A nanobody against the ribosomal silencing factor RsfS

The starting design was a nanobody (VHH) of 119 residues, placed against the ribosomal silencing factor RsfS from Bacteroidales, or possibly one domain of it. All structures and outcomes here were computed, and none was measured. Numbering runs sequentially along each chain, without an antibody numbering scheme.

Target sequence: MVVKKIENKLSQIMVEIAIKGMQDKKAKDITTIDLRNVEGSLFDYYVICTGNSPSHVDTISEAVDLEIKKSTGINPKKVEGLQNCQWVLLDYFDVIVHVMLEETRDFYKIEQMWKDAPQKHLENIE

Starting design: EVQLVESGGGLVQPGGSLRLSCAASGRTLHIALTGWFRQAPGQEREFVALITKSGSRTDYSDSAKGRFTISRDNAKNTVYLQMNSLKPEDTGVYFCAALEVGETPKEYWGQGTQVTVSS

The two are predicted to dock like this:
């Protein structure tokens, strides 16, 4: 029958670790999107947050990368957007992390694209 | 290749305690997660607890929270499960599992250790 594999836990724990990295650097509007039941999705989760400047976006992105690497030893498959830091994407295979400026996030409306998937909106740490 | 060997199982009365050990050997550098699963007769194997490579994060099933503690000693490549306030419902075979990450993720499983909680 079904054996619960430890691999099924990886994407869930990576989401938690990404959130810690975001919170440690005061990222705003942290949102998770659960894509596991979305037909055609290649990913398990999006984790999205807002930085208030390009340097803040860079700092948050670095914190997420370092926290995941420290905790699990995992490096991202791909990192995009570091040149301008208006939208940094960290690709962890089944988990995609988005660190964005507010205006960039408002323009592309990623959350609206997946409005029918379960979403969790974390309170900001001030 | 990674090999996992569990130990510490046994017979214990309700309310008692046991400490399980999972010793890992081989190429353990890329093991990202290690955890415990259990299987009672006639039941599916269920998640009990996991710990990250560094030990910085843990997760527990609802039935394990508050009674079980997962920990690790990286110098010994060993992961522990301290089980307190044991109940007859905790009876089963406890398996250690580890996840190797990389281009081709791979799971490793031990052979299991029997835990029996009975008067």
């Amino acid at each position: 029958m079904v054996v619960k594999k430890i691999e099924n836990k990886l994407s869930q724990i990576m989401v938690e670790i990404a959130i810690k990295g975001m919170q440690d650097k005061k990222a705003k509007d942290i949102t998770t999107i659960d894509l596991r039941n979305v037909e055609g999705s290649l990913f398990d989760y999006y984790v999205i947050c807002t930085g208030n400047s390009p340097s803040h976006v860079d700092t948050i992105s670095e914190a997420v990368d370092l926290e995941i690497k420290k905790s699990t030893g995992i490096n991202p498959k791909k990192v995009e957007g570091l040149q301008n830091c208006q939208w940094v994407l960290l690709d962890y295979f089944d988990v995609i992390v988005h660190v964005m400026l507010e205006e960039t996030r408002d323009f592309y409306k990623i959350e609206q694209m997946w409005k029918d998937a379960p979403q969790k909106h974390l309170e900001n740490i001030e | 290749e990674v090999q996992l060997v569990e130990s510490g199982g046994g017979l214990v009365q309700p309310g008692g305690s046991l400490r399980l050990s999972c010793a890992a050997s081989g190429r353990t550098l890329h093991i990202a997660l290690t955890g415990w699963f259990r299987q009672a007769p006639g039941q599916e194997r269920e998640f009990v607890a996991l710990i990250t490579k560094s030990g910085s994060r843990t997760d527990y099933s609802d039935s394990a929270k508050g009674r079980f503690t997962i920990s690790r000693d990286n110098a010994k490549n060993t992961v522990y499960l301290q089980m307190n306030s044991l109940k007859p419902e905790d009876t089963g075979v406890y398996f250690c599992a580890a996840l190797e990450v990389g281009e081709t993720p791979k799971e490793y499983w031990g052979q299991g250790t029997q835990v029996t909680v009975s008067s």

The binder lay across the target's N-terminal helix and the end of another helix around target S71. Binder L33, F37, F47, L50, A97 and L99 covered the stretch from target K4 to I13, while binder A32 and V101 reached target I74. CDR2 made hydrogen bonds to target S71, and binder R57 and D59 formed salt bridges with target E16 and K9, respectively. In CDR3, E107 hydrogen-bonded to the backbone of target I6 and E7, close to the like charge of the E7 side chain. This design was the first lead, and each variant was built on the current lead and compared with it.

E107F left the binder's predicted hold on the target looser. The CDR3 phenylalanine packed against target V3 and I6 but could not make the glutamate's backbone hydrogen bonds. Binder F37 and W109 picked up target V2, while binder L33 lost target I6 and I13. Those hydrogen bonds were probably worth more than relief from the nearby negative charge. E107 was retained.

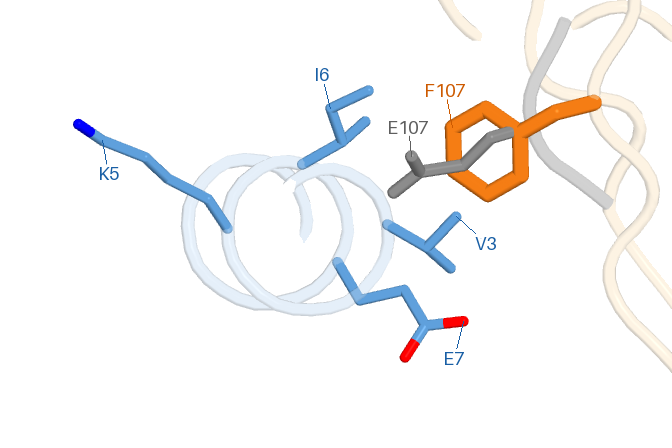
E107F beside target V3, K5, I6 and E7, with the old side chain in gray, the new one in orange and target residues in blue. Dashes in these pictures mark polar contacts in a single prediction; the text counts only contacts that most of the models share.

L99W was predicted to come out behind the current lead. The CDR3 leucine had rested on target E7 and L10, whereas the tryptophan met I6 and the pose shifted. New contacts formed with target V2, V3 and F93, but binder L33 again lost its contacts with target I6 and I13. The indole was probably too large for the space against the helix, and the leucine stayed.

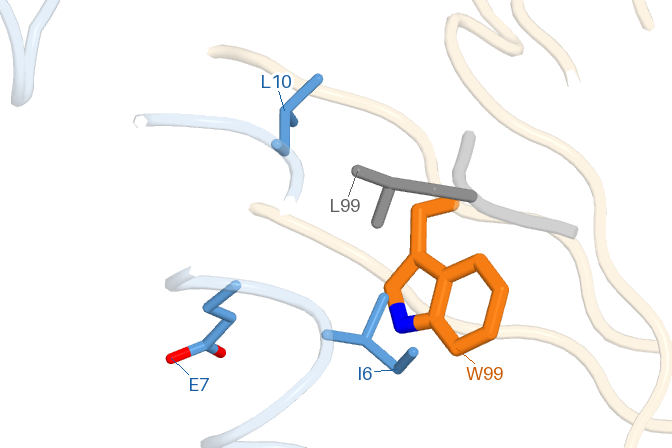
L99W with target I6, E7 and L10.

T52V/G102T was expected to make binding much stronger. In CDR2, the threonine's hydrogen bond to target S71 gave way to valine packing against S71 and T72, and binder S56 also lost its bond to S71. In CDR3, G102 had made no lasting contact and T102 only grazed target F93, which binder V101 now reached as well. Valine has nearly the shape of threonine without the hydroxyl, so it may have suited a site bordering the target's hydrophobic residues, although the two substitutions were not tested separately. This variant became the current lead.

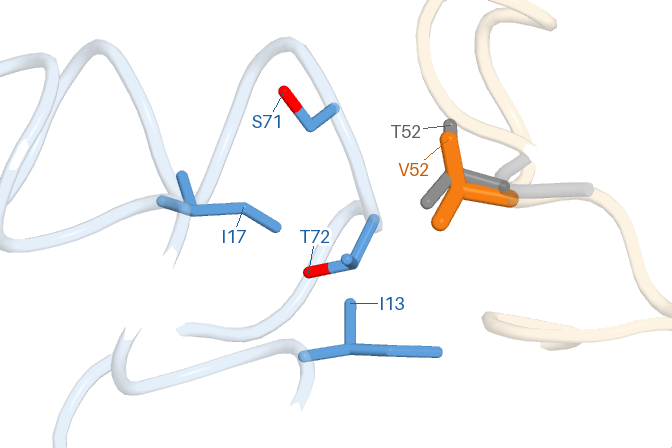
T52V with target I13, I17, S71 and T72.

L50W/V52K was a large setback for predicted binding. In the lead, these CDR2 residues packed against target K9 and I13 and against S71 and T72, respectively. The variant could not be placed reliably on the target, so it offered no new contacts to interpret. Crowding by the tryptophan or burial of the lysine's charge could have been responsible. Neither was kept.

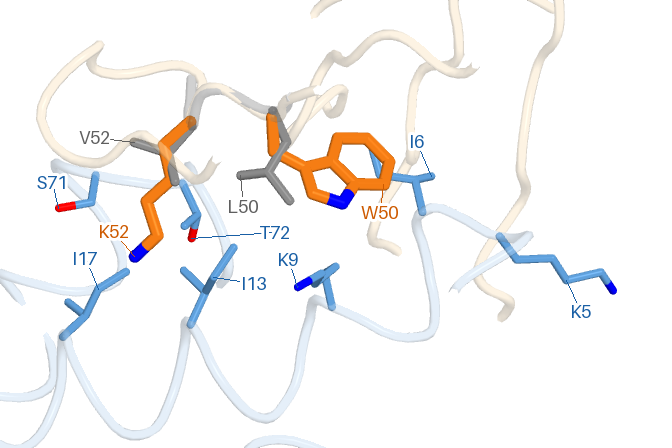
V52K and L50W laid onto the earlier design's pose, with target K5, I6, K9, I13, I17, S71 and T72.

With S54Y/A97Y, predicted binding went down. Y54 in CDR2 kept the backbone hydrogen bond to target S71 and spread over K70 through G73, while Y97 in CDR3 met target I6 as the alanine had. Some contacts appeared elsewhere, but binder A32 lost target T72, binder F37 lost target K5 and binder L50 lost target I13. One or both rings may have disturbed the neighbouring packing. The lead was unchanged.

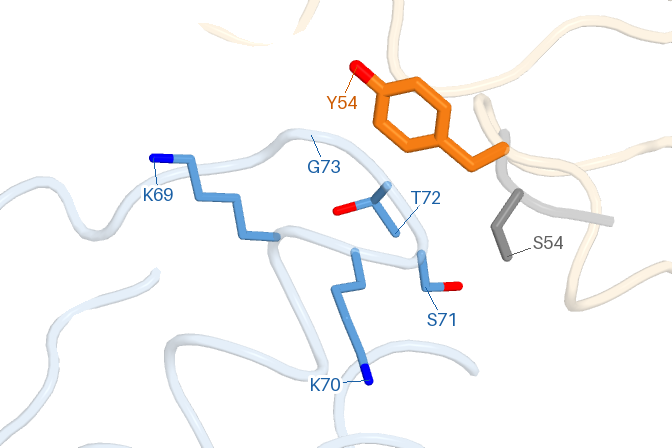
S54Y with target K69, K70, S71, T72 and G73.

Under L50R/E107F, the modelled interface became much weaker, and no trustworthy binding arrangement emerged. E107F removed the side chain that bonded to the target backbone and had already been unfavourable alone. The arginine would have put a positive charge where leucine packed against target K9 and I13, plausibly adding to the damage. Both substitutions were dropped.

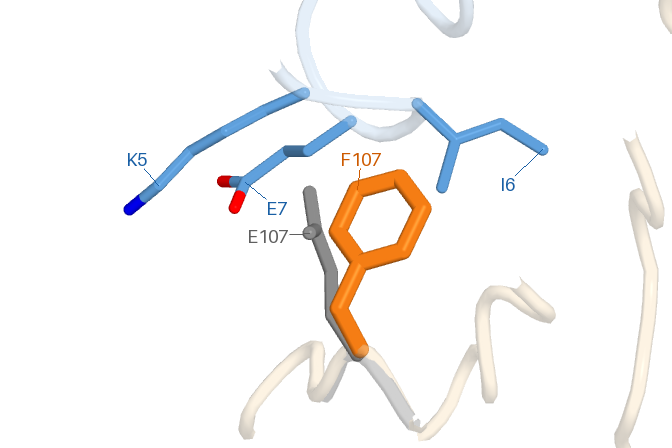
E107F laid onto the earlier design's pose, with target K5, I6 and E7.

S54N/V101F loosened the predicted hold relative to the current lead. N54 kept the backbone bond to target S71 and added packing and a hydrogen bond at K70. F101 in CDR3 kept the valine's contacts with target I74 and F93 and also reached L10. These contacts did not explain the decline, and the variant was set aside.

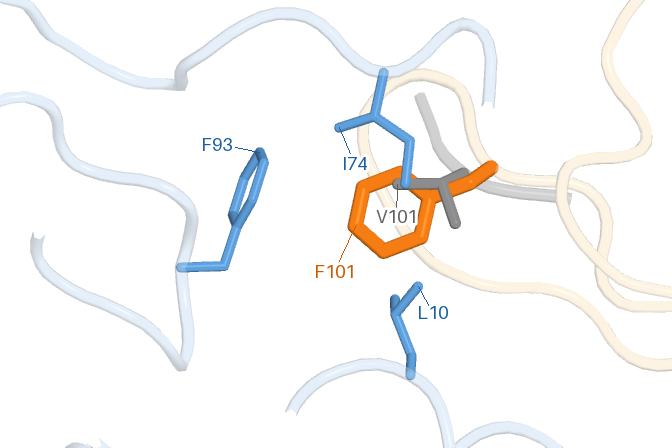
V101F with target L10, I74 and F93.

R57Y was predicted to come out ahead of the current lead. The CDR2 arginine had packed against target E16 and I17 and formed a salt bridge with E16. The tyrosine kept that packing, extended it to I13, K20, E67 and S71, and hydrogen-bonded to E67. A ring spanning both helices, with a polar tip, apparently outweighed the loss of that salt bridge and of the one between binder D59 and target K9. R57Y was carried forward.

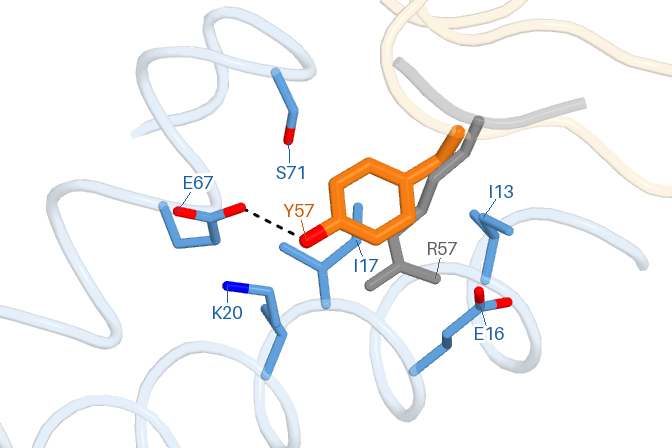
R57Y with target I13, E16, I17, K20, E67 and S71.

There was reason to expect weaker binding from T34L/E107W. In CDR1, T34 had brushed target I6, and L34 made no persistent contact. W107 packed against I6 but lacked the glutamate's backbone bonds. Binder E44 gained a salt bridge to target K5 and binder W109 reached target I6, yet binder L33 and L99 lost that isoleucine and binder L50 lost target K9. The result was consistent with E107 helping to seat the helix, though T34L may have contributed. The lead stood.

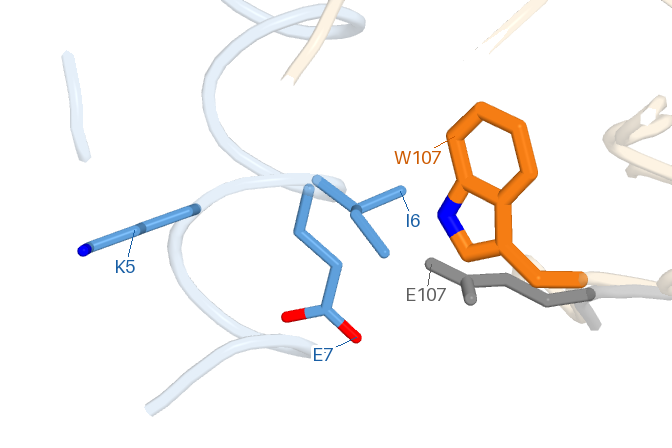
E107W with target K5, I6 and E7.

Y57F/L99G was a setback for predicted binding. F57 still packed against target I13, I17, K20 and S71 but, lacking the hydroxyl, lost the bond to E67, along with the contact to E16. G99 hardly reached target I6, where the leucine had covered I6, E7 and L10. Binder V101 gained target L10, while binder A32 lost target T72. Either the missing hydrogen bond or the gap left by glycine could have accounted for the decline, and neither substitution was kept.

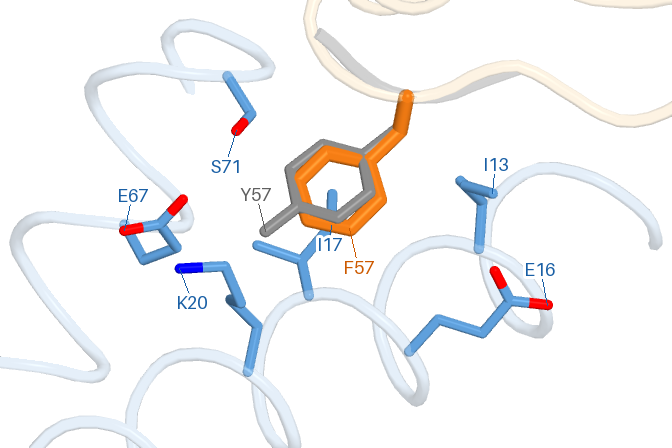
Y57F with target I13, E16, I17, K20, E67 and S71.

With A32L/L50W, predicted binding fell sharply, and the model found no dependable placement. A32 in CDR1 had sat against target T72 and I74, where a leucine might not fit. Every variant replacing L50 with a larger residue had now lost its pose, which suggested limited room beside target K9 and I13, although each also carried another substitution. A32 and L50 remained.

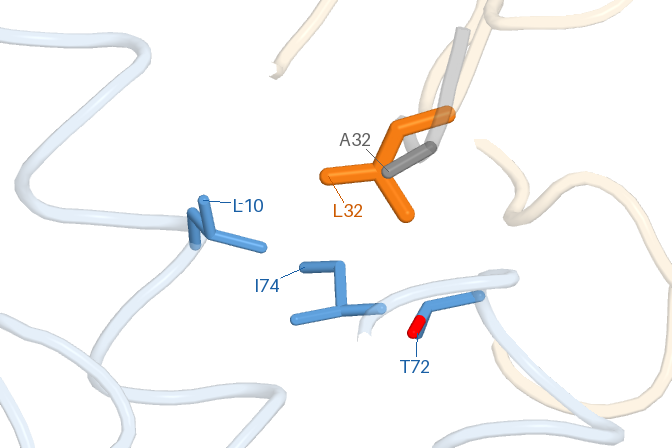
A32L with target L10, T72 and I74.

Under K106T, the modelled interface became neither appreciably stronger nor weaker. Neither lysine nor threonine at this CDR3 position kept contact with the target, which probably explained the indifference. The current lead kept K106.

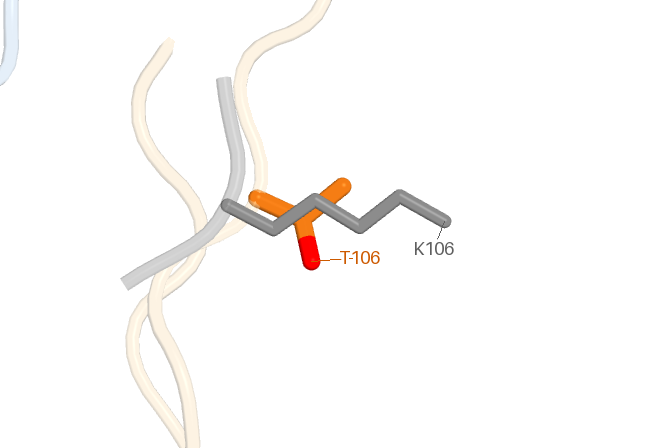
K106T, with no target residue near enough to be drawn.

L33I/P105M left the predicted hold tighter. I33 in CDR1 packed against target I6 and L10, just as the leucine had. In CDR3, the proline had touched target E7, whereas methionine also reached L10 and F93. A longer, flexible side chain covering this hydrophobic patch was a plausible explanation, but a better fit of the isoleucine could not be excluded. Both substitutions entered the current lead.

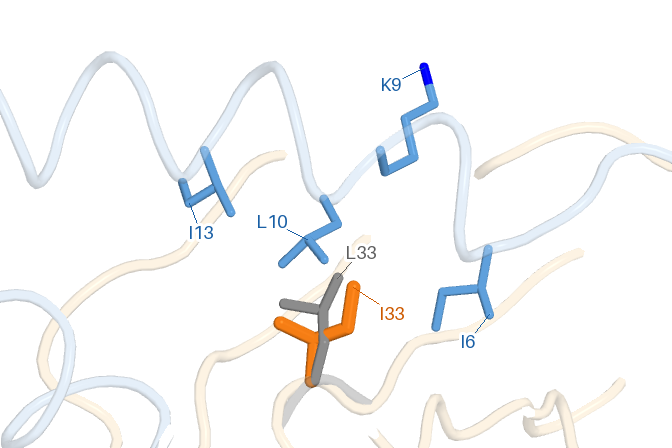
L33I with target I6, K9, L10 and I13.

Y57R/M105P was predicted to fall far behind the current lead. With both starting residues restored, R57 touched only target I17, without the tyrosine's broad packing, its bond to E67 or the earlier salt bridge to E16. P105 met target E7 and F93 but not L10. Binder S54 gained a hydrogen bond to the backbone of target S71, evidently too little to compensate. The result agreed with the earlier advantage of tyrosine without isolating the methionine's share. Y57 and M105 stayed.

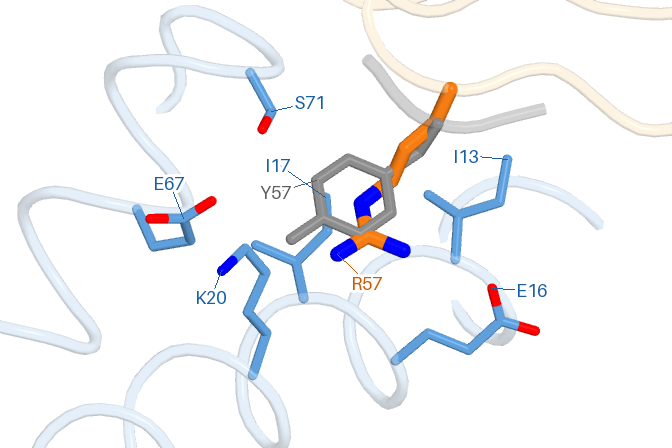
Y57R with target I13, E16, I17, K20, E67 and S71.

S54T/E107L was expected to make binding much weaker. T54 kept the serine's contacts with target S71 and added a hydrogen bond to its backbone. L107 packed against target V3 and I6 but gave up the backbone bonds to I6 and E7. Contacts with target V2 and the salt bridge to target K9 appeared, while binder Y57 lost target K20 and E67 and binder A97 lost target I6. Losing the E107 anchor may have unsettled the wider interface, although S54T could have shared the blame. The variant was discarded.

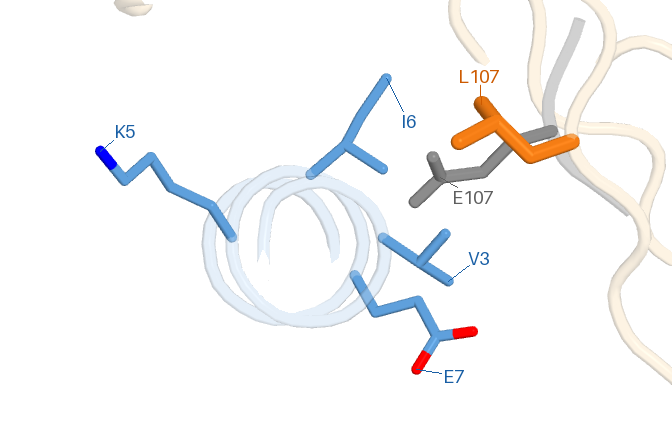
E107L with target V3, K5, I6 and E7.

The best design overall carried L33I/T52V/R57Y/G102T/P105M. It was predicted to bind far better than the starting design, and its interface was modelled with confidence.

Final design: EVQLVESGGGLVQPGGSLRLSCAASGRTLHIAITGWFRQAPGQEREFVALIVKSGSYTDYSDSAKGRFTISRDNAKNTVYLQMNSLKPEDTGVYFCAALEVTETMKEYWGQGTQVTVSS

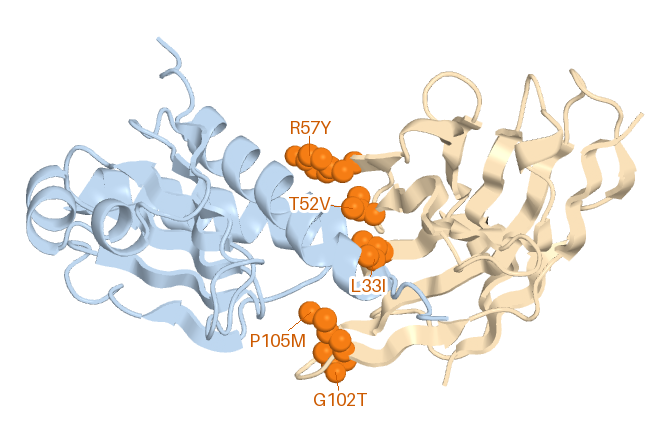
The whole final complex, with the target in pale blue, the binder in pale orange and side chains that differ from the start as orange spheres.

The predictions favoured a binder that covered target I6, L10, I13, I74 and F93 with moderately sized hydrophobic side chains, supplied here by I33, L50, V52, L99, V101 and M105. They also favoured polar anchors at the edges: glutamate at binder 107 for the backbone of target I6 and E7, and tyrosine at binder 57 to span the helices and bond to target E67. The backbones of binder 53 and 54 held target S71. The clearest single-substitution evidence supported Y57 over arginine, E107 over phenylalanine and L99 over tryptophan, while position 106 tolerated threonine.

The predictions argued against hydrophobic replacements for E107, even with a like charge nearby. On the less certain evidence of paired substitutions, they also disfavoured larger residues at binder 32, 50, 54, 97 and 101, positive charge at 50 or 52, and glycine at 99. Extra contacts, particularly with target V2 and V3, did not improve predicted binding when packing or hydrogen bonds along the N-terminal helix were lost.